# Shaping a minibinder against a CheW-like protein from Haliea

The starting design is a helical minibinder of 88 residues that rests against a CheW-like domain-containing protein from Haliea sp. Nothing here draws on binding measurements; every structure and every effect is predicted.

The target sequence, possibly one domain of the protein: MPAALDALASLRERWRASATPVPVVAPVPTPWRGVRVRLAETWQLFPQSALDAVIPCPAVSRIPGTRPFVMGVASWQGGLIPVLSGECLFGLADAPGPARGYALVVRRRGFHFALTTAELRGPLTLAEEAFTESIPPTAPRAEWCSGSVEFGGQVLAVVDIDRLLSDPRLSDTVLPRPCSEESLS

The starting binder: SLSEEEEMEIAKKYSEKFIELLEKNGYEELAEEFKEMIKENPEAYKDVSDNYEIYKVLPGDEEDEEKKRRILKSLVKIVKEHLKKKKQ

Computed backbone of the complex, before any changes:
């Protein structure tokens, strides 16, 4: 333990000594990509990095008695995945509408599911300064959003997929904690 | 995001939970089929684990055990049909 910490400190020291000086300036903007998603009548922005795929909404096999946002199960890449209604999950409808258009496949933090959308539009590439931390108070599931962007005369709330996946309504039913965390109990 | 190793560890855990669930509910034949699939190809853990993810989502935190059994029965029917189609 102490020897490992000394080794890390030594590596950082040698790195600093050999590196070109970096000016102390404001952070360089990093491009960000997102997909514009309509859920019911509301447009939001989903990070493209959080999406495993965008697919035509698959044929869904319905299972009676499931939770309101569960549409059923579908075939995807040789396996099965649950299909969830985006508008229901975001509190914009009490029951799923017809499975149409495109769905967002999320494979992250042990989750693997398809989320239906009412409409999907191609990616936006944005600089960091395009974002504000304010979120419209009318944004659906504002607690899942990290900020907003103005585009085309509209303010788009930006969904933070990790906050969505951490919500007890979803995480308690699908994803346990990472294995290292579970081993501590 | 999770590493590939962490994703596989979760897949193994979920697969074992689903197999246990099947055995506890009288679906021993399907449970054995999944065990054989995993033995033949460890990548099958990913496919088997998806069924547990589906099962967890379907009833949620429902305490009604009879409702959960009915949901599992419906899921098992879909899983069996899916496996037949894969073999074609």
């Amino acid at each position: 333990m102490p020897a490992a910490l000394d080794a890390l400190a030594s590596l950082r020291e040698r790195w600093r000594a050999s590196a070109t000086p970096v000016p102390v300036v404001a952070p360089v903007p990093t491009p960000w990509r997102g997909v514009r998603v309509r859920l019911a009548e509301t447009w939001q922005l989903f990070p493209q990095s959080a999406l495993d795929a965008v697919i035509p909404c698959p044929a869904v096999s319905r299972i009676p008695g499931t939770r309101p946002f569960v549409m059923g199960v579908a075939s995807w890449q040789g396996g099965l995945i649950p299909v969830l209604s985006g508008e229901c999950l975001f509190g914009l409808a009490d029951a799923p509408g017809p499975a149409r258009g495109y769905a967002l496949v999320v494979r992250r933090r042990g989750f693997h599911f398809a989320l239906t959308t009412a409409e999907l539009r191609g990616p936006l590439t944005l600089a960091e300064e395009a974002f504000t931390e304010s979120i419209p108070p009318t944004a659906p599931r504002a607690e899942w959003c990290s900020g907003s962007v103005e585009f085309g005369g509209q303010v788009l709330a930006v969904v933070d997929i990790d906050r969505l996946l951490s919500d007890p309504r979803l995480s308690d039913t699908v994803l346990p904690r990472p294995c290292s965390e579970e081993s501590l109990s | 995001s999770l590493s590939e190793e962490e994703e596989m560890e979760i897949a193994k855990k979920y697969s074992e939970k689903f197999i246990e669930l099947l055995e506890k509910n009288g679906y021993e034949e399907l449970a054995e089929e999944f065990k054989e699939m995993i033995k033949e190809n460890p990548e099958a853990y990913k496919d088997v684990s998806d069924n547990y993810e589906i099962y967890k989502v379907l009833p949620g935190d429902e305490e009604d055990e009879e409702k959960k059994r009915r949901i599992l029965k419906s899921l098992v029917k879909i899983v069996k049909e899916h496996l037949k189609k894969k073999k074609q």

Binder helices 3 and 4 make most of the contact. On helix 3, I54 meets target V73, L80, I81 and P82, while binder L58 lies against target I63 and T66. On helix 4, I71, L75, I78 and H82 follow a surface running from target G65 past I63 to L80. Helix 1 reaches the target's tail at C179 and E182.

Each design is built on the best one so far, called the template. Substitutions always refer to the binder.

## 1. L58→Q and G60→W

Besides touching target I63 and T66, binder L58 shares a backbone hydrogen bond with target R67. Binder G60, in a loop, grazes target R67 and T173. Are L58→Q and G60→W together an improvement or a regression in predicted binding?

A large regression. No reliable placement on the target emerges. Losing a hydrophobic contact or crowding a flexible loop with tryptophan could each be responsible.

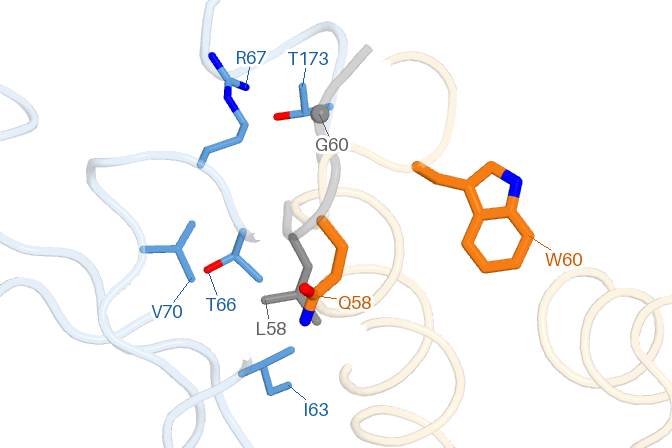
L58→Q and G60→W are overlaid on the template's pose, with old side chains gray, new ones orange, and target I63, T66, R67, V70 and T173 blue. Here and below, any dashes link polar atoms that lie close in one sampled model; the text counts only contacts that most of the models share.

## 2. Y14→R and L75→F

Y14 on helix 1 only brushes target G110, L175 and P176, and L75 on helix 4 rests on target I63. With Y14→R and L75→F, would predicted binding be weaker or stronger?

Much stronger, most likely, and this becomes the template. The binder shifts, and F75 reaches target V73 as well as I63, while binder I78 lets go of that valine. R14 just skims target R177, P178 and C179. The larger ring may fill the hydrophobic patch better, though neither substitution is tested alone.

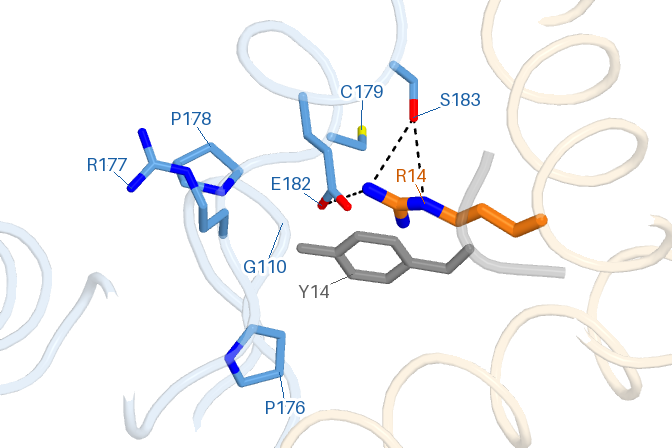
Y14→R is shown with target G110, P176, R177, P178 and C179.

## 3. R14→F and L58→F

Binder R14 lies loosely by target R177 to C179, and binder L58 still meets target I63 and T66. Do R14→F and L58→F make the modelled association less stable?

Yes, far less stable. The pose changes and F14 finds no lasting partner, although F58 adds target V70, G72 and V73 to the leucine's contacts. Touching more residues need not mean fitting better: the ring may displace the binder, or the loss of arginine may be costly.

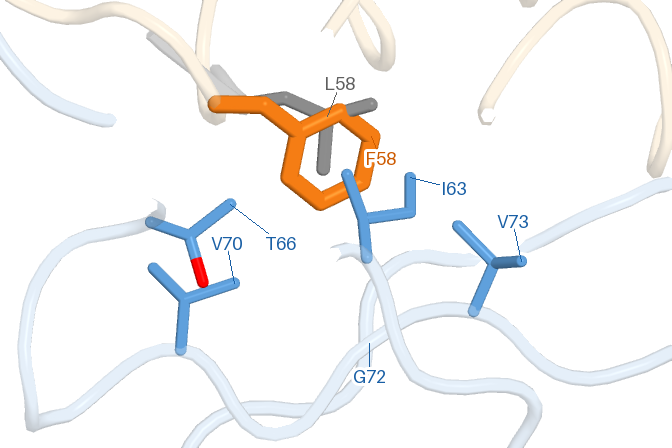
L58→F is shown with target I63, T66, V70, G72 and V73.

## 4. L58→T and I71→Q

L58 on helix 3 and I71 on helix 4 both press on target I63 and T66, and I71 also meets target G65. Do L58→T and I71→Q improve predicted binding or set it back?

They set it far back, leaving no trustworthy pose to inspect. Both replace hydrophobic side chains with more polar ones, which plausibly strips the cover from target I63.

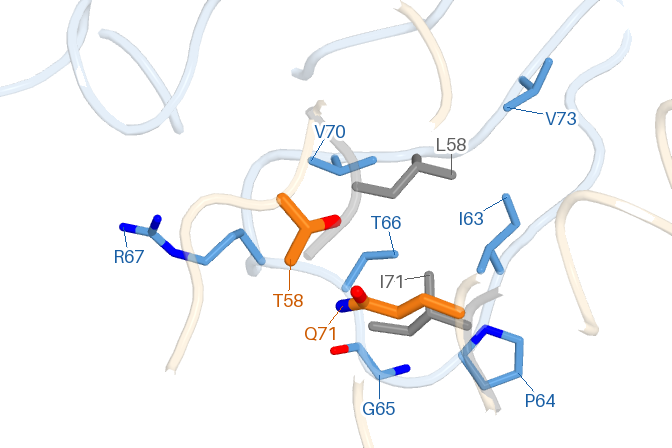
L58→T and I71→Q are overlaid on the template's pose beside target I63, P64, G65, T66 and R67.

## 5. L58→Q

Now L58→Q comes alone, replacing the helix 3 leucine that contacts target I63 and T66. Is this design expected to bind more weakly than the template, or more strongly?

Much more weakly, most likely. The binder moves, Q58 settles on target P68 instead, and binder F75 loses target V73. The polar amide seems a poor partner for this patch. Glutamine does harm unaided here, although that does not clear the tryptophan of design 1.

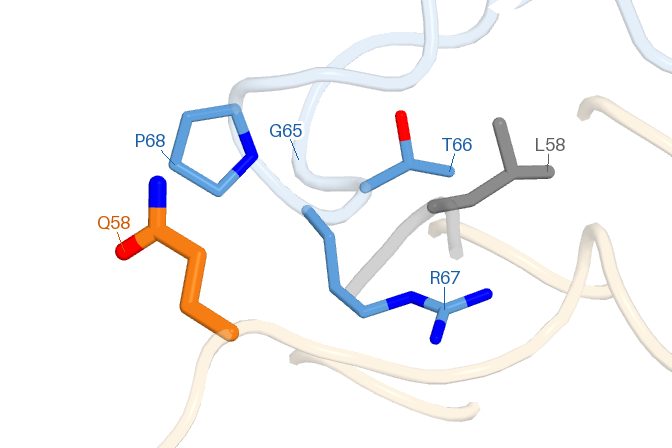
L58→Q is shown with target G65, T66, R67 and P68, with the old binder overlaid on the new pose.

## 6. P59→V

P59, at the end of helix 3, makes only glancing contact with target R67. Does P59→V destabilize the predicted association?

No, it is predicted to be far more stable, and this is the new template. V59 has no persistent target contact, but the pose adjusts and neighbouring L58 gains target V73. The benefit is probably indirect: removing proline restores a backbone NH and may let the helix end seat its leucine better.

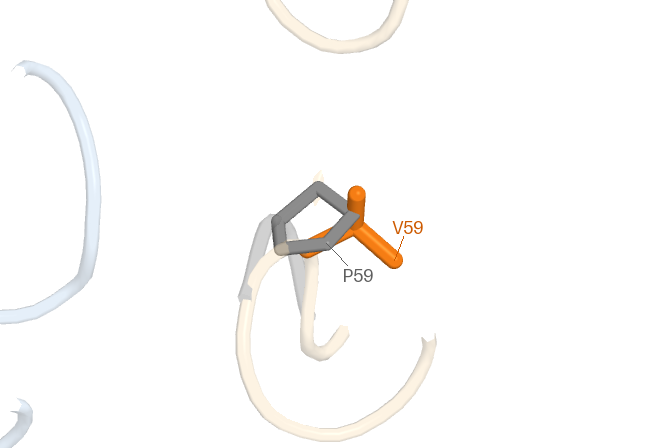
P59→V is shown, with no target residue near enough to draw.

## 7. H82→G

H82 on helix 4 hydrogen bonds to the backbone of target G78 and leans on target G79 and L80. In computed binding, is H82→G an improvement or a regression?

A regression. G82 keeps none of these contacts, and the binder shifts. The missing side chain is the likely cause, perhaps compounded by glycine's tendency to loosen helices.

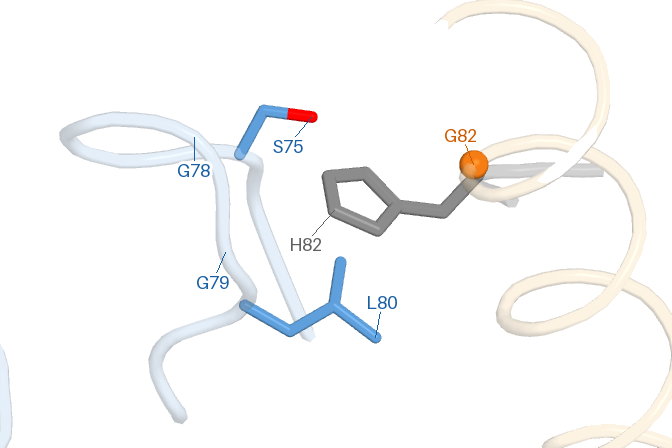
H82→G is shown with target S75, G78, G79 and L80.

## 8. L2→I

L2, in the binder's opening loop, rests against target R177. Would L2→I make predicted binding weaker or stronger?

Probably neither; the two are roughly equal, and the template stays. I2 has no steady hold on the target, which suggests that this peripheral contact contributes little.

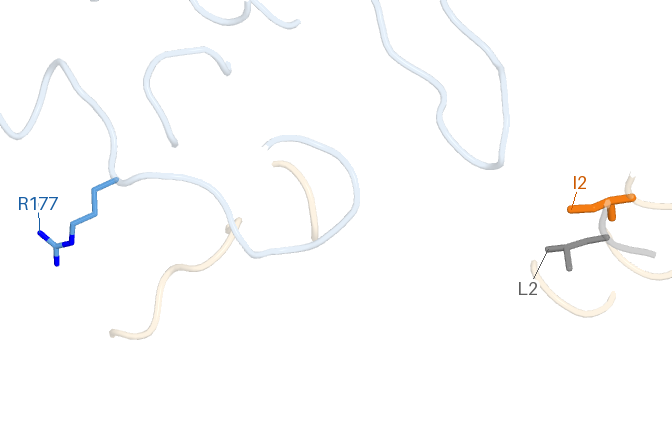
L2→I is shown with target R177.

## 9. I10→Y and D50→Q

I10 on helix 1 scarcely reaches target R177. D50 on helix 3, initially hydrogen bonded to target H112, has no stable partner in the current template. Do I10→Y and D50→Q make the modelled complex less stable?

No, it becomes more stable, and both are carried forward. Y10 hydrogen bonds to the backbone of target L175 and lies along target L175, R177 and P178. Q50 bonds to the backbones of target L80 and H112 and rests on that histidine.

Elsewhere, binder E7 forms a salt bridge with target R177, binder R14 bonds to the backbone of target G110, and binder K17 meets target L175, while binder I71 releases target G65 and T66. Both new side chains are longer and can donate hydrogen bonds, which may explain their reach to the target's backbone, but their shares of the gain are unknown.

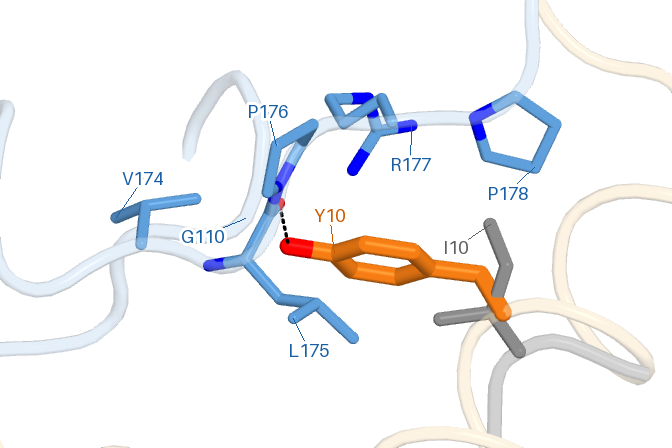
I10→Y is shown with target G110, V174, L175, P176, R177 and P178.

## 10. V57→Q

V57 on helix 3 touches target T173 and hydrogen bonds through its backbone to target R67. Is V57→Q a step forward or back for predicted binding?

A step back. Q57 keeps the backbone bond, adds another bond to target R67, and trades target T173 for P82. Binder E53 loses target V174. The extra hydrogen bond may not repay the cost of taking an amide out of water and loosening the target's tail.

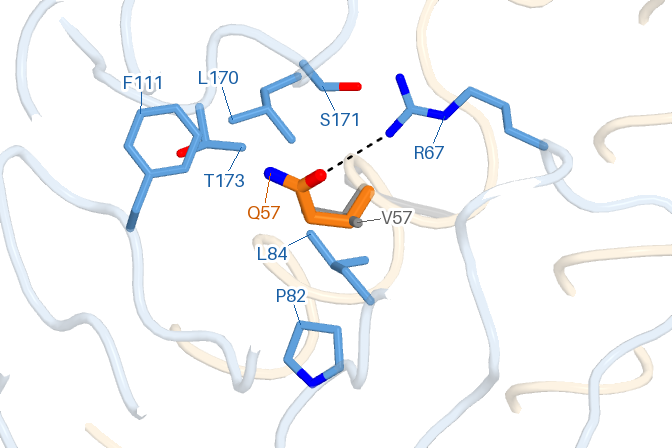
V57→Q is shown with target R67, P82, L84, F111 and T173.

## 11. K56→R and K86→Y

K56 on helix 3 lies against target T173, and K86 on helix 4 hydrogen bonds to the backbone of target G78. Would K56→R with K86→Y weaken or strengthen computed binding?

Probably neither; it is about equal, so neither is kept. R56 adds a bond to the backbone of target D172, and binder Y52 gains target L175. Y86 touches target G78 without the former hydrogen bond. Gains and losses may cancel, or all may be minor.

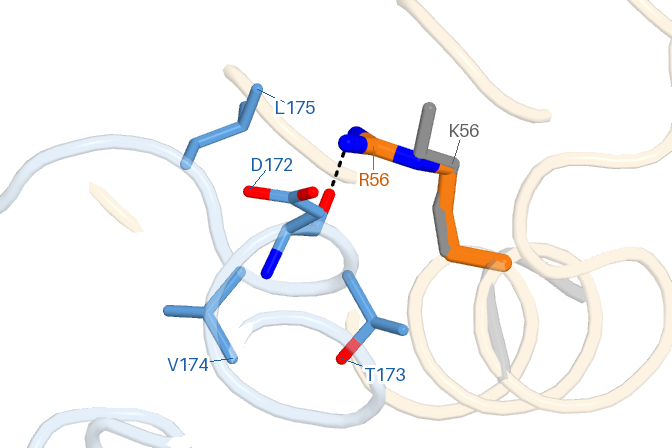
K56→R is shown with target D172, T173, V174 and L175.

## 12. I54→F and I78→M

I54 on helix 3 sits on the target strand at L80, I81 and P82. I78 on helix 4 meets target S61, I63, V73 and L80. Do I54→F and I78→M make the predicted association less stable?

Yes, by a wide margin, and no dependable bound arrangement is found. Both replacements are hydrophobic, so shape is the likelier problem: a bulky ring or a longer chain may not fit where isoleucine does.

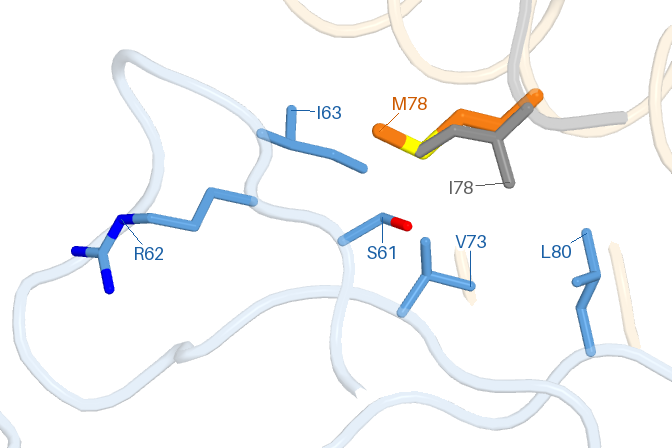
I78→M is shown with target S61, R62, I63, V73 and L80.

## 13. I78→V

I78→V shortens the same helix 4 side chain, which touches target S61, I63, V73 and L80. For predicted binding, is that an improvement or a regression?

Neither; it performs on par, and the template keeps isoleucine. V78 retains target S61 and V73 only. Binder F75 loses target I63, but binder I54 gains target V73 and binder I71 regains target G65. Neighbours apparently compensate for a small trim.

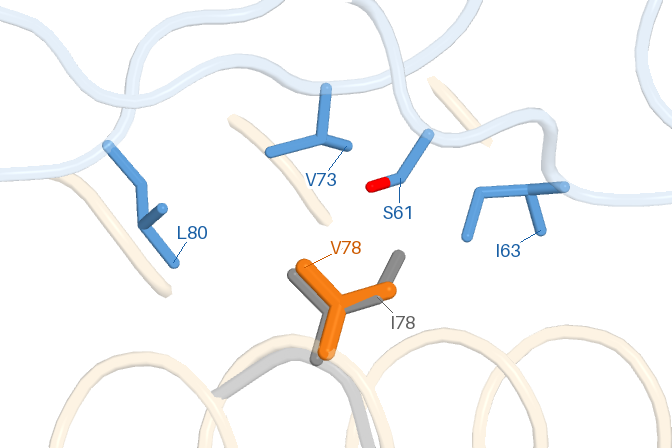
I78→V is shown with target S61, I63, V73 and L80.

## 14. R14→E and K56→E

R14 on helix 1 bonds to the backbone of target G110 and contacts target L175, while K56 on helix 3 meets target T173. With R14→E and K56→E, is binding expected to be weaker or stronger?

Far weaker, most likely. E14 loses its hold, and E56 merely grazes target T173 and V174. Binder L2 and E7 lose their interactions with target R177, and binder Y10 loses its hydrogen bond. Glutamate cannot donate a bond as arginine does, and E56 may be repelled by target D172; either could unsettle the tail.

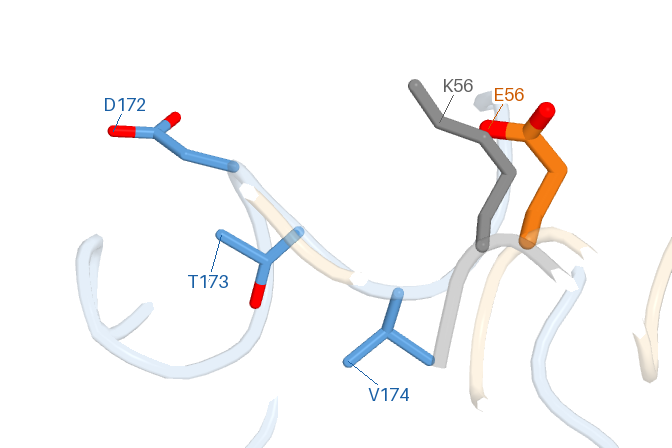
K56→E is shown with target D172, T173 and V174.

## 15. E53→L and L58→E

On helix 3, E53 hydrogen bonds to target T173 and touches both it and V174, while binder L58 covers target I63, T66 and V73. Do E53→L and L58→E lower the stability of the modelled complex?

Yes, greatly. L53 keeps only target V174. E58 bonds to target T66 but loses target V73, and helix 1 gives up much of its contact with target L175. Placing a charge on a hydrophobic patch is probably costly, in line with design 5, though E53→L may contribute too.

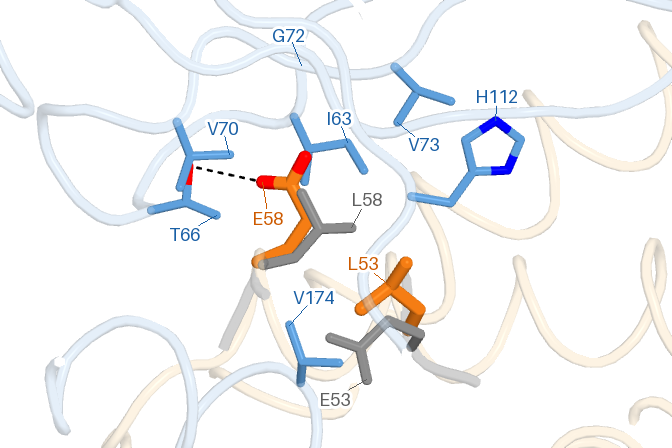
E53→L and L58→E are shown with target I63, T66, V73, H112 and V174.

## 16. I54→E

I54 on helix 3 lies across target L80, I81 and P82. Is I54→E an improvement or a regression in predicted binding?

A large regression. E54 still touches target L80 and P82 but loses target I81. Binder Y10 and R14 lose their hydrogen bonds, and a new salt bridge from binder D61 to target R67 does not make up the difference. These nonpolar strand side chains probably offer a carboxylate little in exchange for the water it sheds.

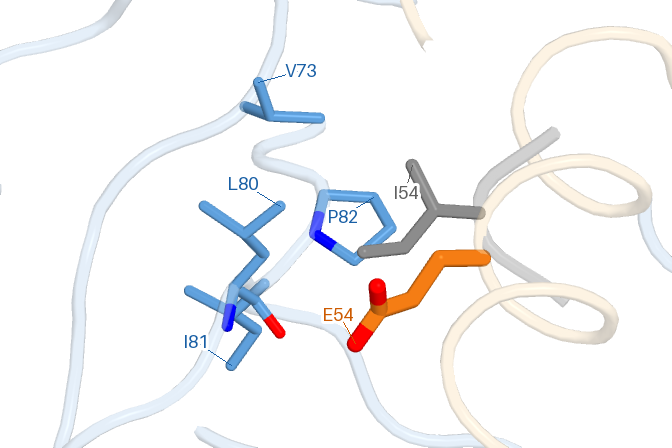
I54→E is shown with target V73, L80, I81 and P82.

## What this target wants from a binder

Design 9 is the best overall and is predicted to bind far better than the start, in a confidently modelled pose. It carries I10→Y, Y14→R, D50→Q, P59→V and L75→F.

Its sequence: SLSEEEEMEYAKKRSEKFIELLEKNGYEELAEEFKEMIKENPEAYKDVSQNYEIYKVLVGDEEDEEKKRRILKSFVKIVKEHLKKKKQ

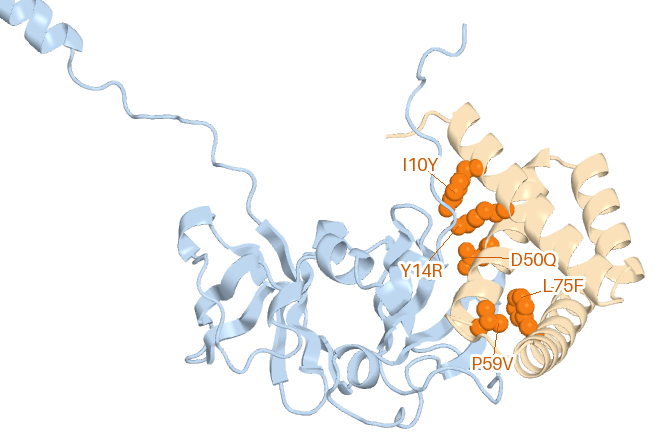
The whole final complex is shown with the target pale blue, the binder pale orange, and side chains that differ from the start as orange spheres.

The predictions favor a hydrophobic centre in which binder I54, L58, F75 and I78 cover target I63, V73 and L80 to P82. Shape appears to matter: every design that replaces I54 or L58 fares far worse, while position 78 accepts valine. Valine is also favored over proline at binder position 59, and over glutamine at 57.

Around that centre, they favor side chains that hydrogen bond to the target's backbone, namely binder Y10, R14, Q50 and H82, although only H82 is tested alone. They argue against polar or charged replacements at binder positions 54 and 58 and against glycine at 82. With less certainty, because the substitutions come in pairs, they also discourage aromatic rings at 54 and 58 and negative charges at 14 and 56.